The difficulty with this site is that it gives a binder little to reach into. The target is a HicA family toxin of a type II toxin-antitoxin system from Actinocorallia. The face in question is built largely of small apolar side chains, spread over helices, strands and loops, with charged residues among them. A binder has to fit those modest surfaces closely while satisfying the charges and exposed backbone.

Target sequence: MSPRLIPPTPAATVLKAFDALGFVRVRQSGSHVRLRHPDGRAVTIPDHGRKDLKTGTLHGILRQARVPVQDFLTALP

Starting nanobody (VHH) sequence: QVQLVESGGGLVQAGGSLRLSCAASGSISSFDLMGWYRQAPGKQRELVAVIDTRGGTVYADSVEGRSTISSDNAKNTVYLQLSSLKPEDTAVYYCNARHGNTPRRPTSERYWGQGTQVTVSS

Predicted starting complex, target first:
């Protein structure tokens, strides 16, 4: 089965999905938000206000965070 | 119907230590994450430490190596031991808890305590 594409998604929506998945914000440096999960996963999410994160960036974020695409899509508000 | 009660704050000299406690009561059986946030005057509330039901922890960089979070599940209480305290640690410390995800849909609902003041003098 081919990997599902993730539509461009606002950074705020991505952050809400990661909160639902158990990630917590440990630091924000400028426009970059560092998240960690108690199981040791970590990821940095660019938050440029109202701009959508593009599909390629989102796939990279999910890969870094070791979050399956389906889990992310299910966690979207 | 959920209550979080913090204790253990106070005035302490730089280099000193404090132990904060947060006792949870009410509809708490599905909490999957508990911990501590803090807010200094004029700043946004920030993470200090969290602990999950498996004992996994996350610490903010600013307190890593100087803090230890732990839980006593029999008492529904989490503890934050702060050591080597600095004036920069002065803040109101808030307990936070959330209900865990369901198997079908990740959800979270967060609860906050009233806060306990920690003041670190030089």
């Amino acid at each position: 089965m081919s990997p599902r594409l993730i539509p461009p998604t606002p950074a705020a929506t991505v952050l809400k999905a990661f909160d639902a998945l158990g990630f917590v914000r440990v630091r924000q440096s400028g426009s970059h938000v560092r998240l960690r999960h108690p199981d040791g996963r970590a990821v940095t999410i660019p938050d440029h206000g109202r701009k959508d994160l593009k599909t390629g960036t989102l796939h990279g974020i999910l890969r870094q965070a070791r979050v399956p695409v389906q889990d992310f899509l299910t966690a979207l508000p | 119907q959920v209550q979080l009660v913090e204790s253990g704050g106070g005035l302490v000299q730089a280099g000193g230590s404090l132990r904060l406690s947060c006792a949870a009561s009410g509809s708490i059986s599905s909490f999957d994450l508990m911990g501590w946030y803090r807010q200094a005057p004029g700043k946004q509330r920030e993470l200090v430490a969290v602990i999950d039901t498996r004992g996994g922890t996350v610490y903010a960089d600013s307190v890593e190596g100087r803090s230890t979070i732990s839980s006593d599940n029999a008492k529904n209480t989490v503890y934050l031991q702060l050591s080597s305290l600095k004036p920069e640690d002065t803040a109101v410390y808030y307990c936070n808890a959330r209900h865990g995800n369901t198997p079908r849909r990740p959800t979270s609902e967060r609860y906050w305590g009233q806060g306990t003041q920690v003041t670190v003098s030089s």

Numbering is sequential along each chain and follows no antibody scheme. All structures and effects on binding described here were computed, not measured.

In the starting model, the nanobody's framework Leu47 and CDR2 residues Val50, Asp52 and Val58 covered the target's Val24, Val26 and Arg36 to Pro38, while framework Asp61 paired with the target's Arg27. CDR3 took the helical side: Arg98 and Asn101 hydrogen-bonded to the backbone of the target's Asp19 and Ala20, respectively, Pro106 lay against Ala20 and Ala75, and Arg110 formed a salt bridge with Asp19. This design was the first lead. Every substitution below was in the nanobody.

## Mutant 1: R54S/P106R

R54S/P106R appeared to have no effect on predicted binding. Position 54 in CDR2 made no lasting contact as either arginine or serine. In CDR3, Arg106 gave up the proline's contacts with the target's Ala20 and Ala75 and lay against Leu76 and Pro77 instead, perhaps an even trade. The starting design remained the lead.

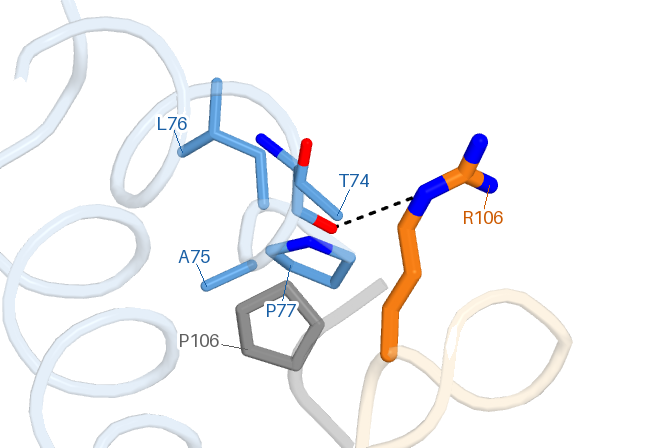
P106R near the target's Thr74 to Pro77, with the old binder laid onto the new pose; in the close-ups, old side chains are gray, new ones orange and target residues blue. Only one of the repeated predictions is pictured each time, with dashes for its possible hydrogen bonds; the text follows the consensus of the predictions, so the two can differ.

## Mutant 2: N101S

When N101S was introduced into the current lead, modelled binding was essentially unchanged. Asn101 in CDR3 had hydrogen-bonded to the backbone of the target's Ala20, whereas serine made no steady contact. That bond probably contributed little here. The substitution was not kept.

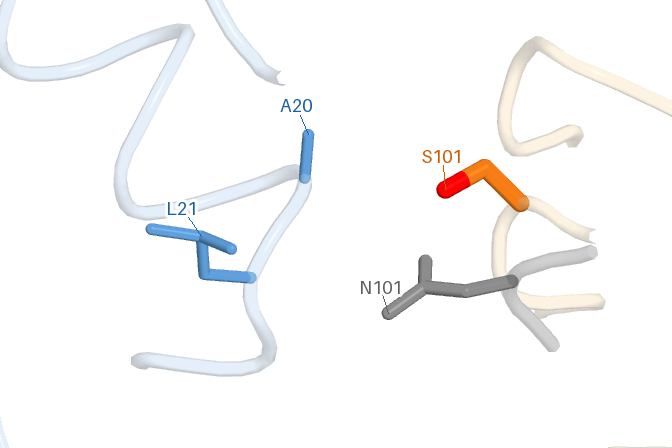
N101S beside the target's Ala20 and Leu21.

## Mutant 3: D52V/R105M

D52V/R105M made predicted binding far weaker and was discarded. Asp52 in CDR2 had rested against the target's Pro38, while Arg105 in CDR3 had no stable partner. The mutant could not be placed reliably on the target, so there were no new contacts to interpret, and neither substitution could be singled out.

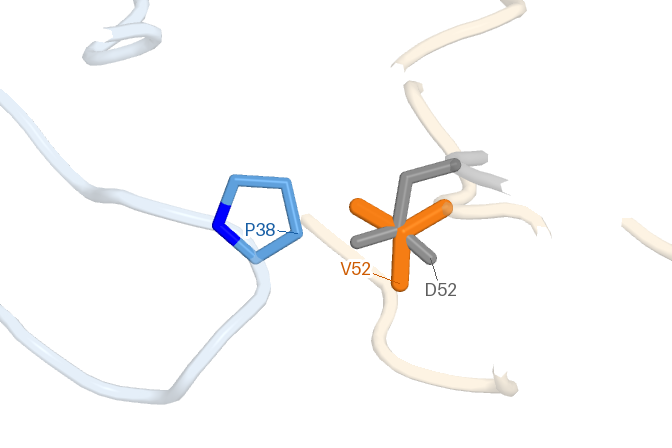
D52V with the target's Pro38.

## Mutant 4: D52S

D52S appeared to leave computed binding where it was, and the lead stood. Serine met the target's Pro38 as aspartate had, although the nanobody's Val58 lost touch with the target's His37. The negative charge at 52 therefore seemed dispensable, at least with another small polar residue in its place.

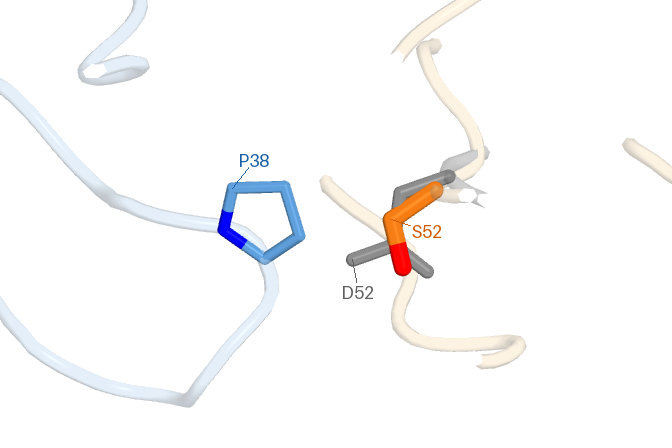
D52S next to the target's Pro38.

## Mutant 5: L33N/Y59L

With L33N/Y59L in the current lead, predicted binding was about the same. Both positions were peripheral. Leu33 in CDR1 had grazed the target's Val24 and Pro38, and asparagine grazed Gly22; in CDR2, Tyr59's faint contact with Val26 became an equally faint one between leucine and Arg36. The nanobody's Arg98 gained contact with the target's Ala20, to no evident benefit. Neither substitution was retained.

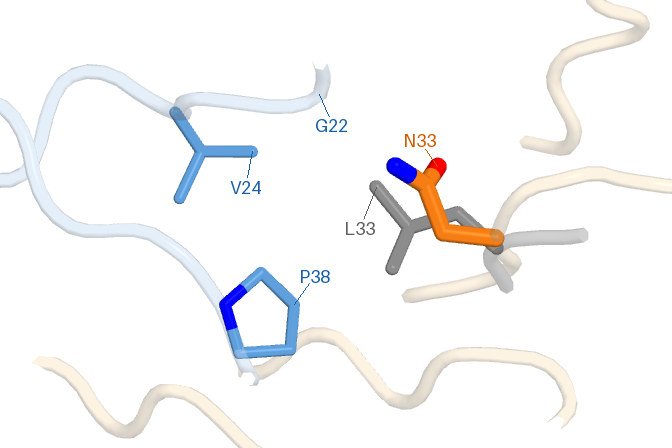
L33N with the target's Gly22, Val24 and Pro38.

## Mutant 6: H99R/G100V

H99R/G100V made modelled binding stronger, and this mutant became the lead. Neither His99 nor Gly100 in CDR3 had held a contact, and Arg99 still did not. Val100, however, settled against the target's Leu21 and Gly22, where the helix gives way to a loop. The surroundings tightened too: the nanobody's Leu33 engaged Pro38, Arg98 lay against Asp19, and Asn101 formed a backbone-to-backbone hydrogen bond with Ala20.

An apolar side chain covering a surface that glycine left bare was the likelier explanation, but the substitutions were never separated, and Arg99 may have helped shape the loop.

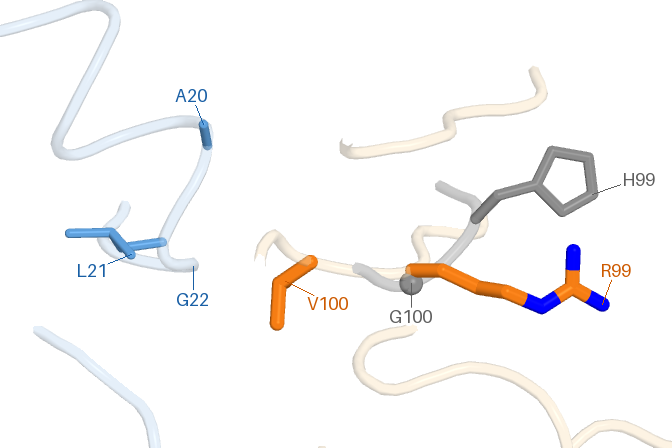
H99R/G100V near the target's Ala20, Leu21 and Gly22.

## Mutant 7: G56W

G56W appeared to have no effect on predicted binding and was not kept. Gly56 in CDR2 had only brushed the target's Pro38, whereas tryptophan lay across Pro38 and Asp39. Elsewhere, the nanobody's Pro106 gained the target's Thr74, and Val58 lost His37. There was evidently room for a large ring, but the added contact brought no net gain.

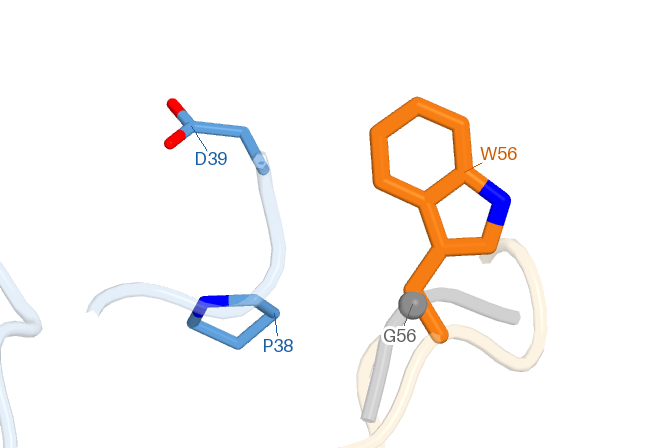
G56W with the target's Pro38 and Asp39.

## Mutant 8: V50F/D52V

When V50F/D52V was introduced into the current lead, computed binding was greatly weakened, and the pair was dropped. Val50 in CDR2 had sat snugly on the target's Val24, which phenylalanine hardly reached. Val52 still met Pro38. The damage spread: the nanobody's Val58 lost His37, and Asp61 lost its backbone hydrogen bond to Val26 and its close contact with Arg27.

The bulky ring may have pushed the surfaces apart. Yet D52V was common to this mutant and mutant 3, while serine was tolerated, so a branched apolar residue at 52 was also suspect. Neither substitution was tested alone.

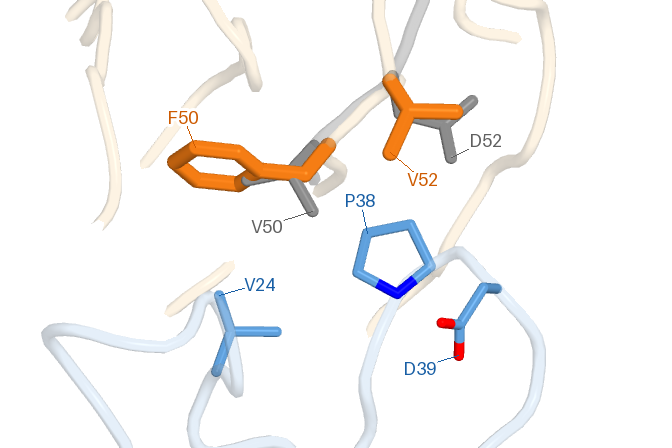
V50F/D52V with the target's Val24, Pro38 and Asp39.

## Mutant 9: Y59A/S108A

Y59A/S108A made predicted binding weaker, so the lead was unchanged. Position 59 only skimmed the target's Val26 before and after. Ser108 in CDR3 had rested against Ala20, but alanine lost that contact and merely grazed Asp19. In the framework, Leu47 came off the target's Val24, and Asp61 again lost its backbone bond to Val26 and its close contact with Arg27. Either substitution might have unsettled the binder's seating.

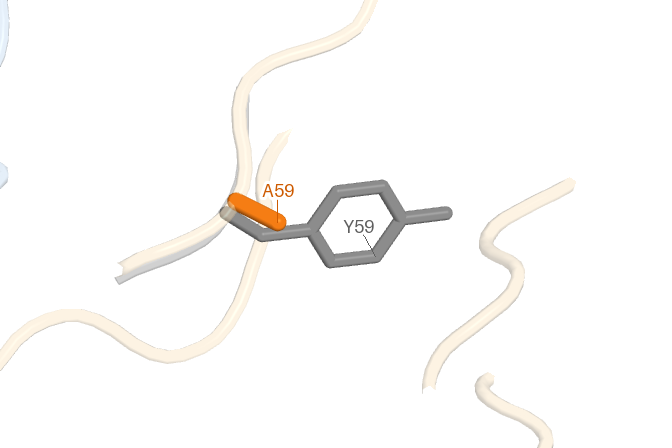
Y59A, with no target residue close enough to be drawn.

## Mutant 10: V100L

V100L appeared to make no difference to modelled binding. Leucine covered the same target residues, Leu21 and Gly22, suggesting that either aliphatic side chain suited this spot and that extra length added nothing. Valine stayed.

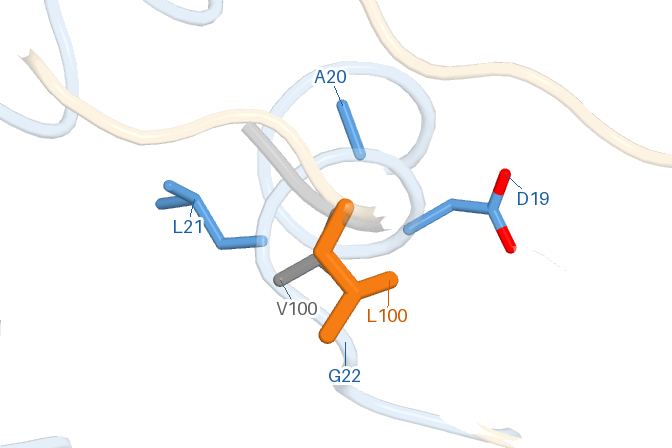
V100L alongside the target's Asp19 to Gly22.

## Mutant 11: Y59F

Introducing Y59F into the current lead left predicted binding essentially unchanged. Phenylalanine kept the same marginal contact with the target's Val26, so the tyrosine hydroxyl seemed to matter little. Tyr59 was retained.

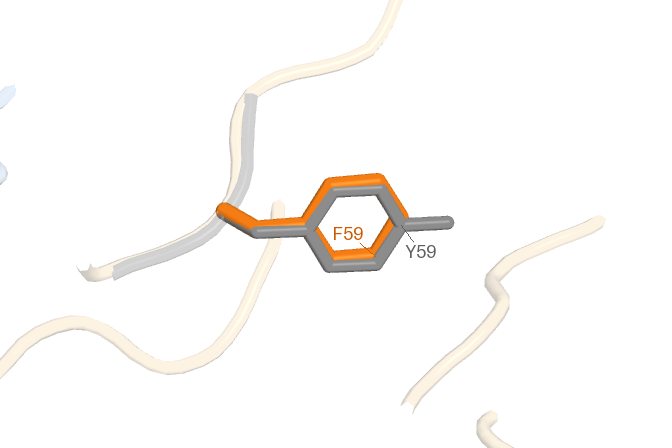
Y59F, with no target residue near enough to show.

## Mutant 12: Y59L/S108A

Y59L/S108A made computed binding weaker and was set aside. Leu59 brushed the target's Arg36 instead of Val26, and Ala108 lost Ala20 without finding another partner. The pose shifted, costing the nanobody's Asp61 its backbone bond to Val26 and close contact with Arg27, and pulling Val100 off Leu21.

Both mutants carrying S108A had now fared worse, whereas Y59L had been tolerated in mutant 5. That pointed toward Ser108, though only tentatively: mutant 5 had a different background, and both weaker mutants also removed the aromatic ring at 59.

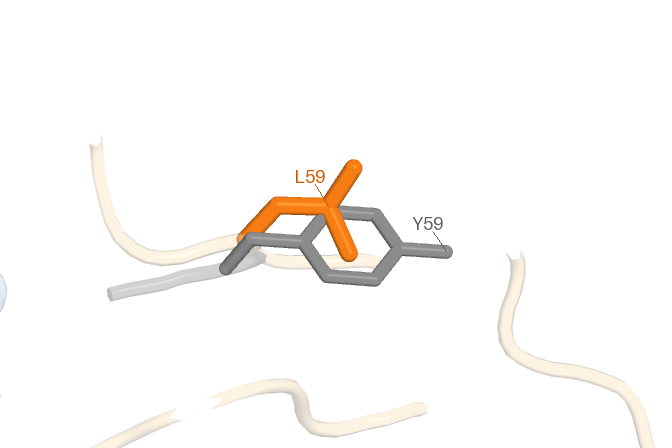
Y59L, with no target residue within drawing range.

## Mutant 13: N101M

N101M appeared to have no effect on predicted binding and was not adopted. In the current lead, Asn101 lay against the target's Ala20 and Ala75 and bonded to Ala20 backbone to backbone. Methionine preserved all of this, as one might expect of a hydrogen bond that needs no side chain.

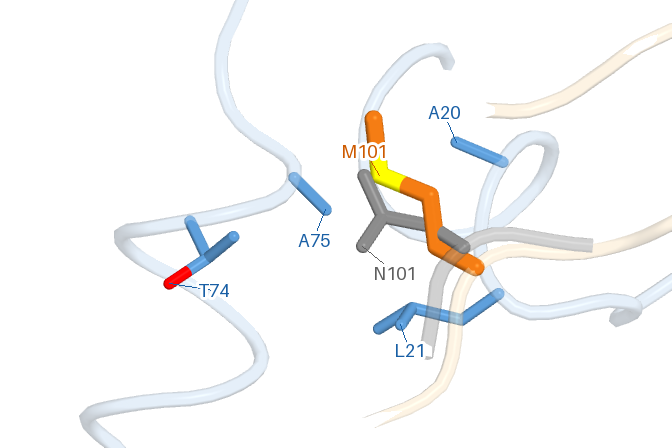
N101M with the target's Ala20, Leu21, Thr74 and Ala75.

## Mutant 14: N101I/R110Y

When N101I/R110Y was introduced, modelled binding stayed about level, and the lead stood. Ile101 reproduced the asparagine's contacts with the target's Ala20 and Ala75. Tyr110 replaced the arginine's salt bridge to Asp19 with a hydrogen bond and close contact to the same residue. A neutral donor thus seemed an adequate partner for this carboxylate.

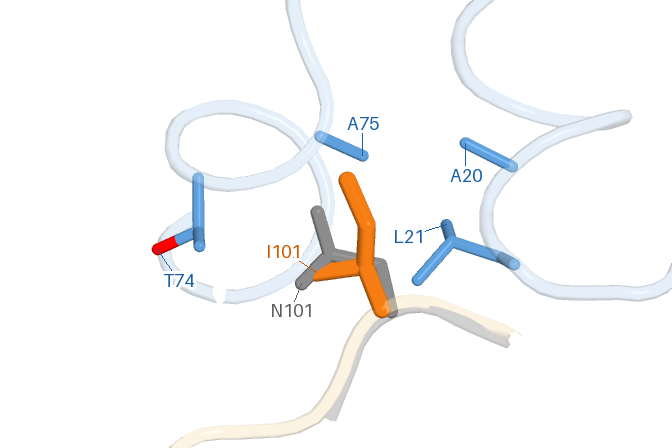
N101I near the target's Ala20, Leu21, Thr74 and Ala75.

## Mutant 15: G56N/N101A

G56N/N101A made predicted binding stronger, and both substitutions were carried forward. Asn56 made firm contact with the target's Pro38, which glycine had only brushed. Ala101 kept the backbone bond to Ala20 and the contacts with Ala20 and Ala75, while the nanobody's Val58 lost His37.

The contacts did not fully explain the gain, since tryptophan at 56 had also reached Pro38 without benefit. A compact residue may have fitted better at either position, but the credit could not be divided.

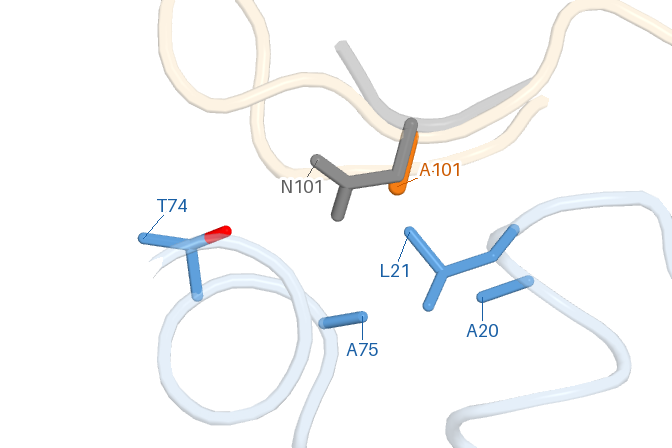
N101A facing the target's Ala20, Leu21, Thr74 and Ala75.

## Mutant 16: R98Q

R98Q appeared to improve computed binding, and this mutant became the lead. Arg98 in CDR3 had lain against the target's Asp19, formed a salt bridge with it and hydrogen-bonded to its backbone. Glutamine kept only the backbone bond, so the contacts alone did not account for the improvement. With the nanobody's Arg110 already paired to Asp19, another positive charge there may have cost more in desolvation and repulsion than it returned.

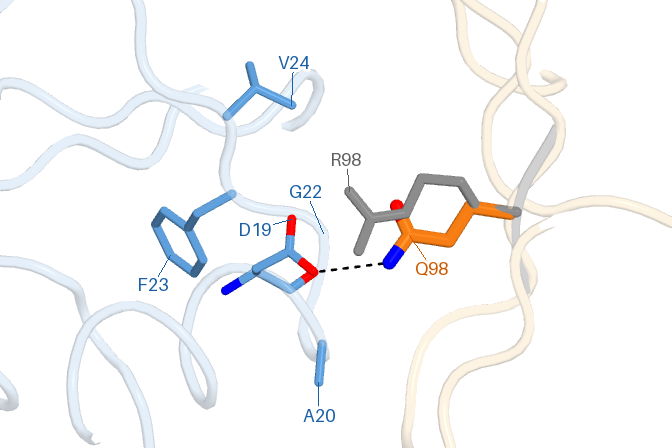
R98Q with the target's Asp19, Ala20 and Gly22 to Val24.

## Mutant 17: A101L/P106L

With A101L/P106L in the current lead, predicted binding was essentially unchanged. Leu101 kept the alanine's interactions with the target's Ala20 and Ala75 and added Thr74. Position 106 only skimmed Thr74 as either proline or leucine, and the nanobody's Val100 picked up Gly22. Added bulk again brought no net gain, and neither substitution was kept.

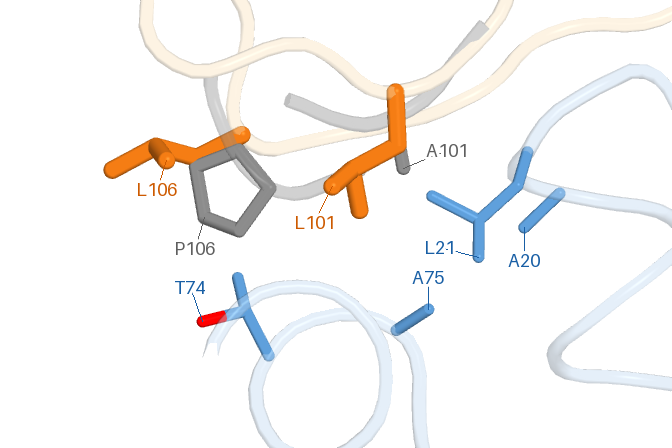
A101L/P106L near the target's Ala20, Leu21, Thr74 and Ala75.

## What this target wants from a binder

The best design overall was mutant 16, carrying G56N/R98Q/H99R/G100V/N101A. Its interface was modelled with confidence, and it was predicted to bind far better than the starting nanobody.

Final sequence: QVQLVESGGGLVQAGGSLRLSCAASGSISSFDLMGWYRQAPGKQRELVAVIDTRGNTVYADSVEGRSTISSDNAKNTVYLQLSSLKPEDTAVYYCNAQRVATPRRPTSERYWGQGTQVTVSS

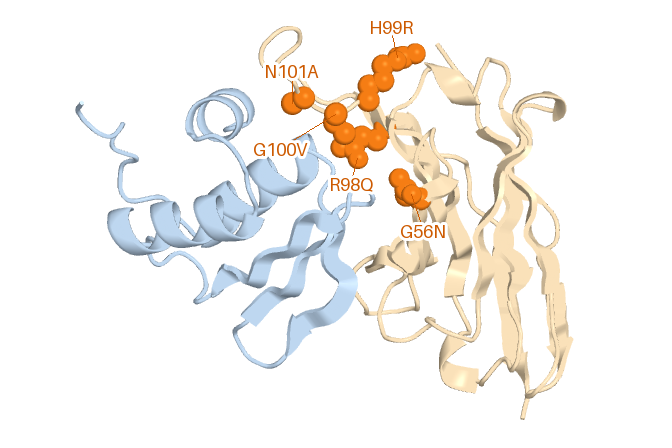
The final complex, with the target pale blue, the binder pale orange and the side chains that differ from the start as orange spheres.

On the target's strands, the predictions favored keeping the nanobody's aliphatic Leu47, Val50 and Val58 over Val24 and its neighbors, with Asp61 bonded to the Val26 backbone and paired with Arg27. Asp61's backbone bond was lost in every weaker mutant that could be placed reliably. Around the target's Pro38, they favored Leu33, a small polar residue at 52 and, as part of a pair, asparagine at 56.

On the helical side, they favored a neutral glutamine at 98 bonded to the backbone of the target's Asp19, and a hydrogen-bond donor at 110, arginine or tyrosine, for its carboxylate. Position 100 suited valine or leucine against Leu21, alongside Arg99. Position 101 accepted varied side chains while its backbone held Ala20, and alanine was enough. Ser108, also against Ala20, seemed worth preserving.

The predictions argued against valine at 52, phenylalanine at 50, and alanine at 108 combined with loss of the ring at 59, although each was seen only in double mutants. Nor did they reward larger side chains at 56, 100 or 101 simply for offering more surface.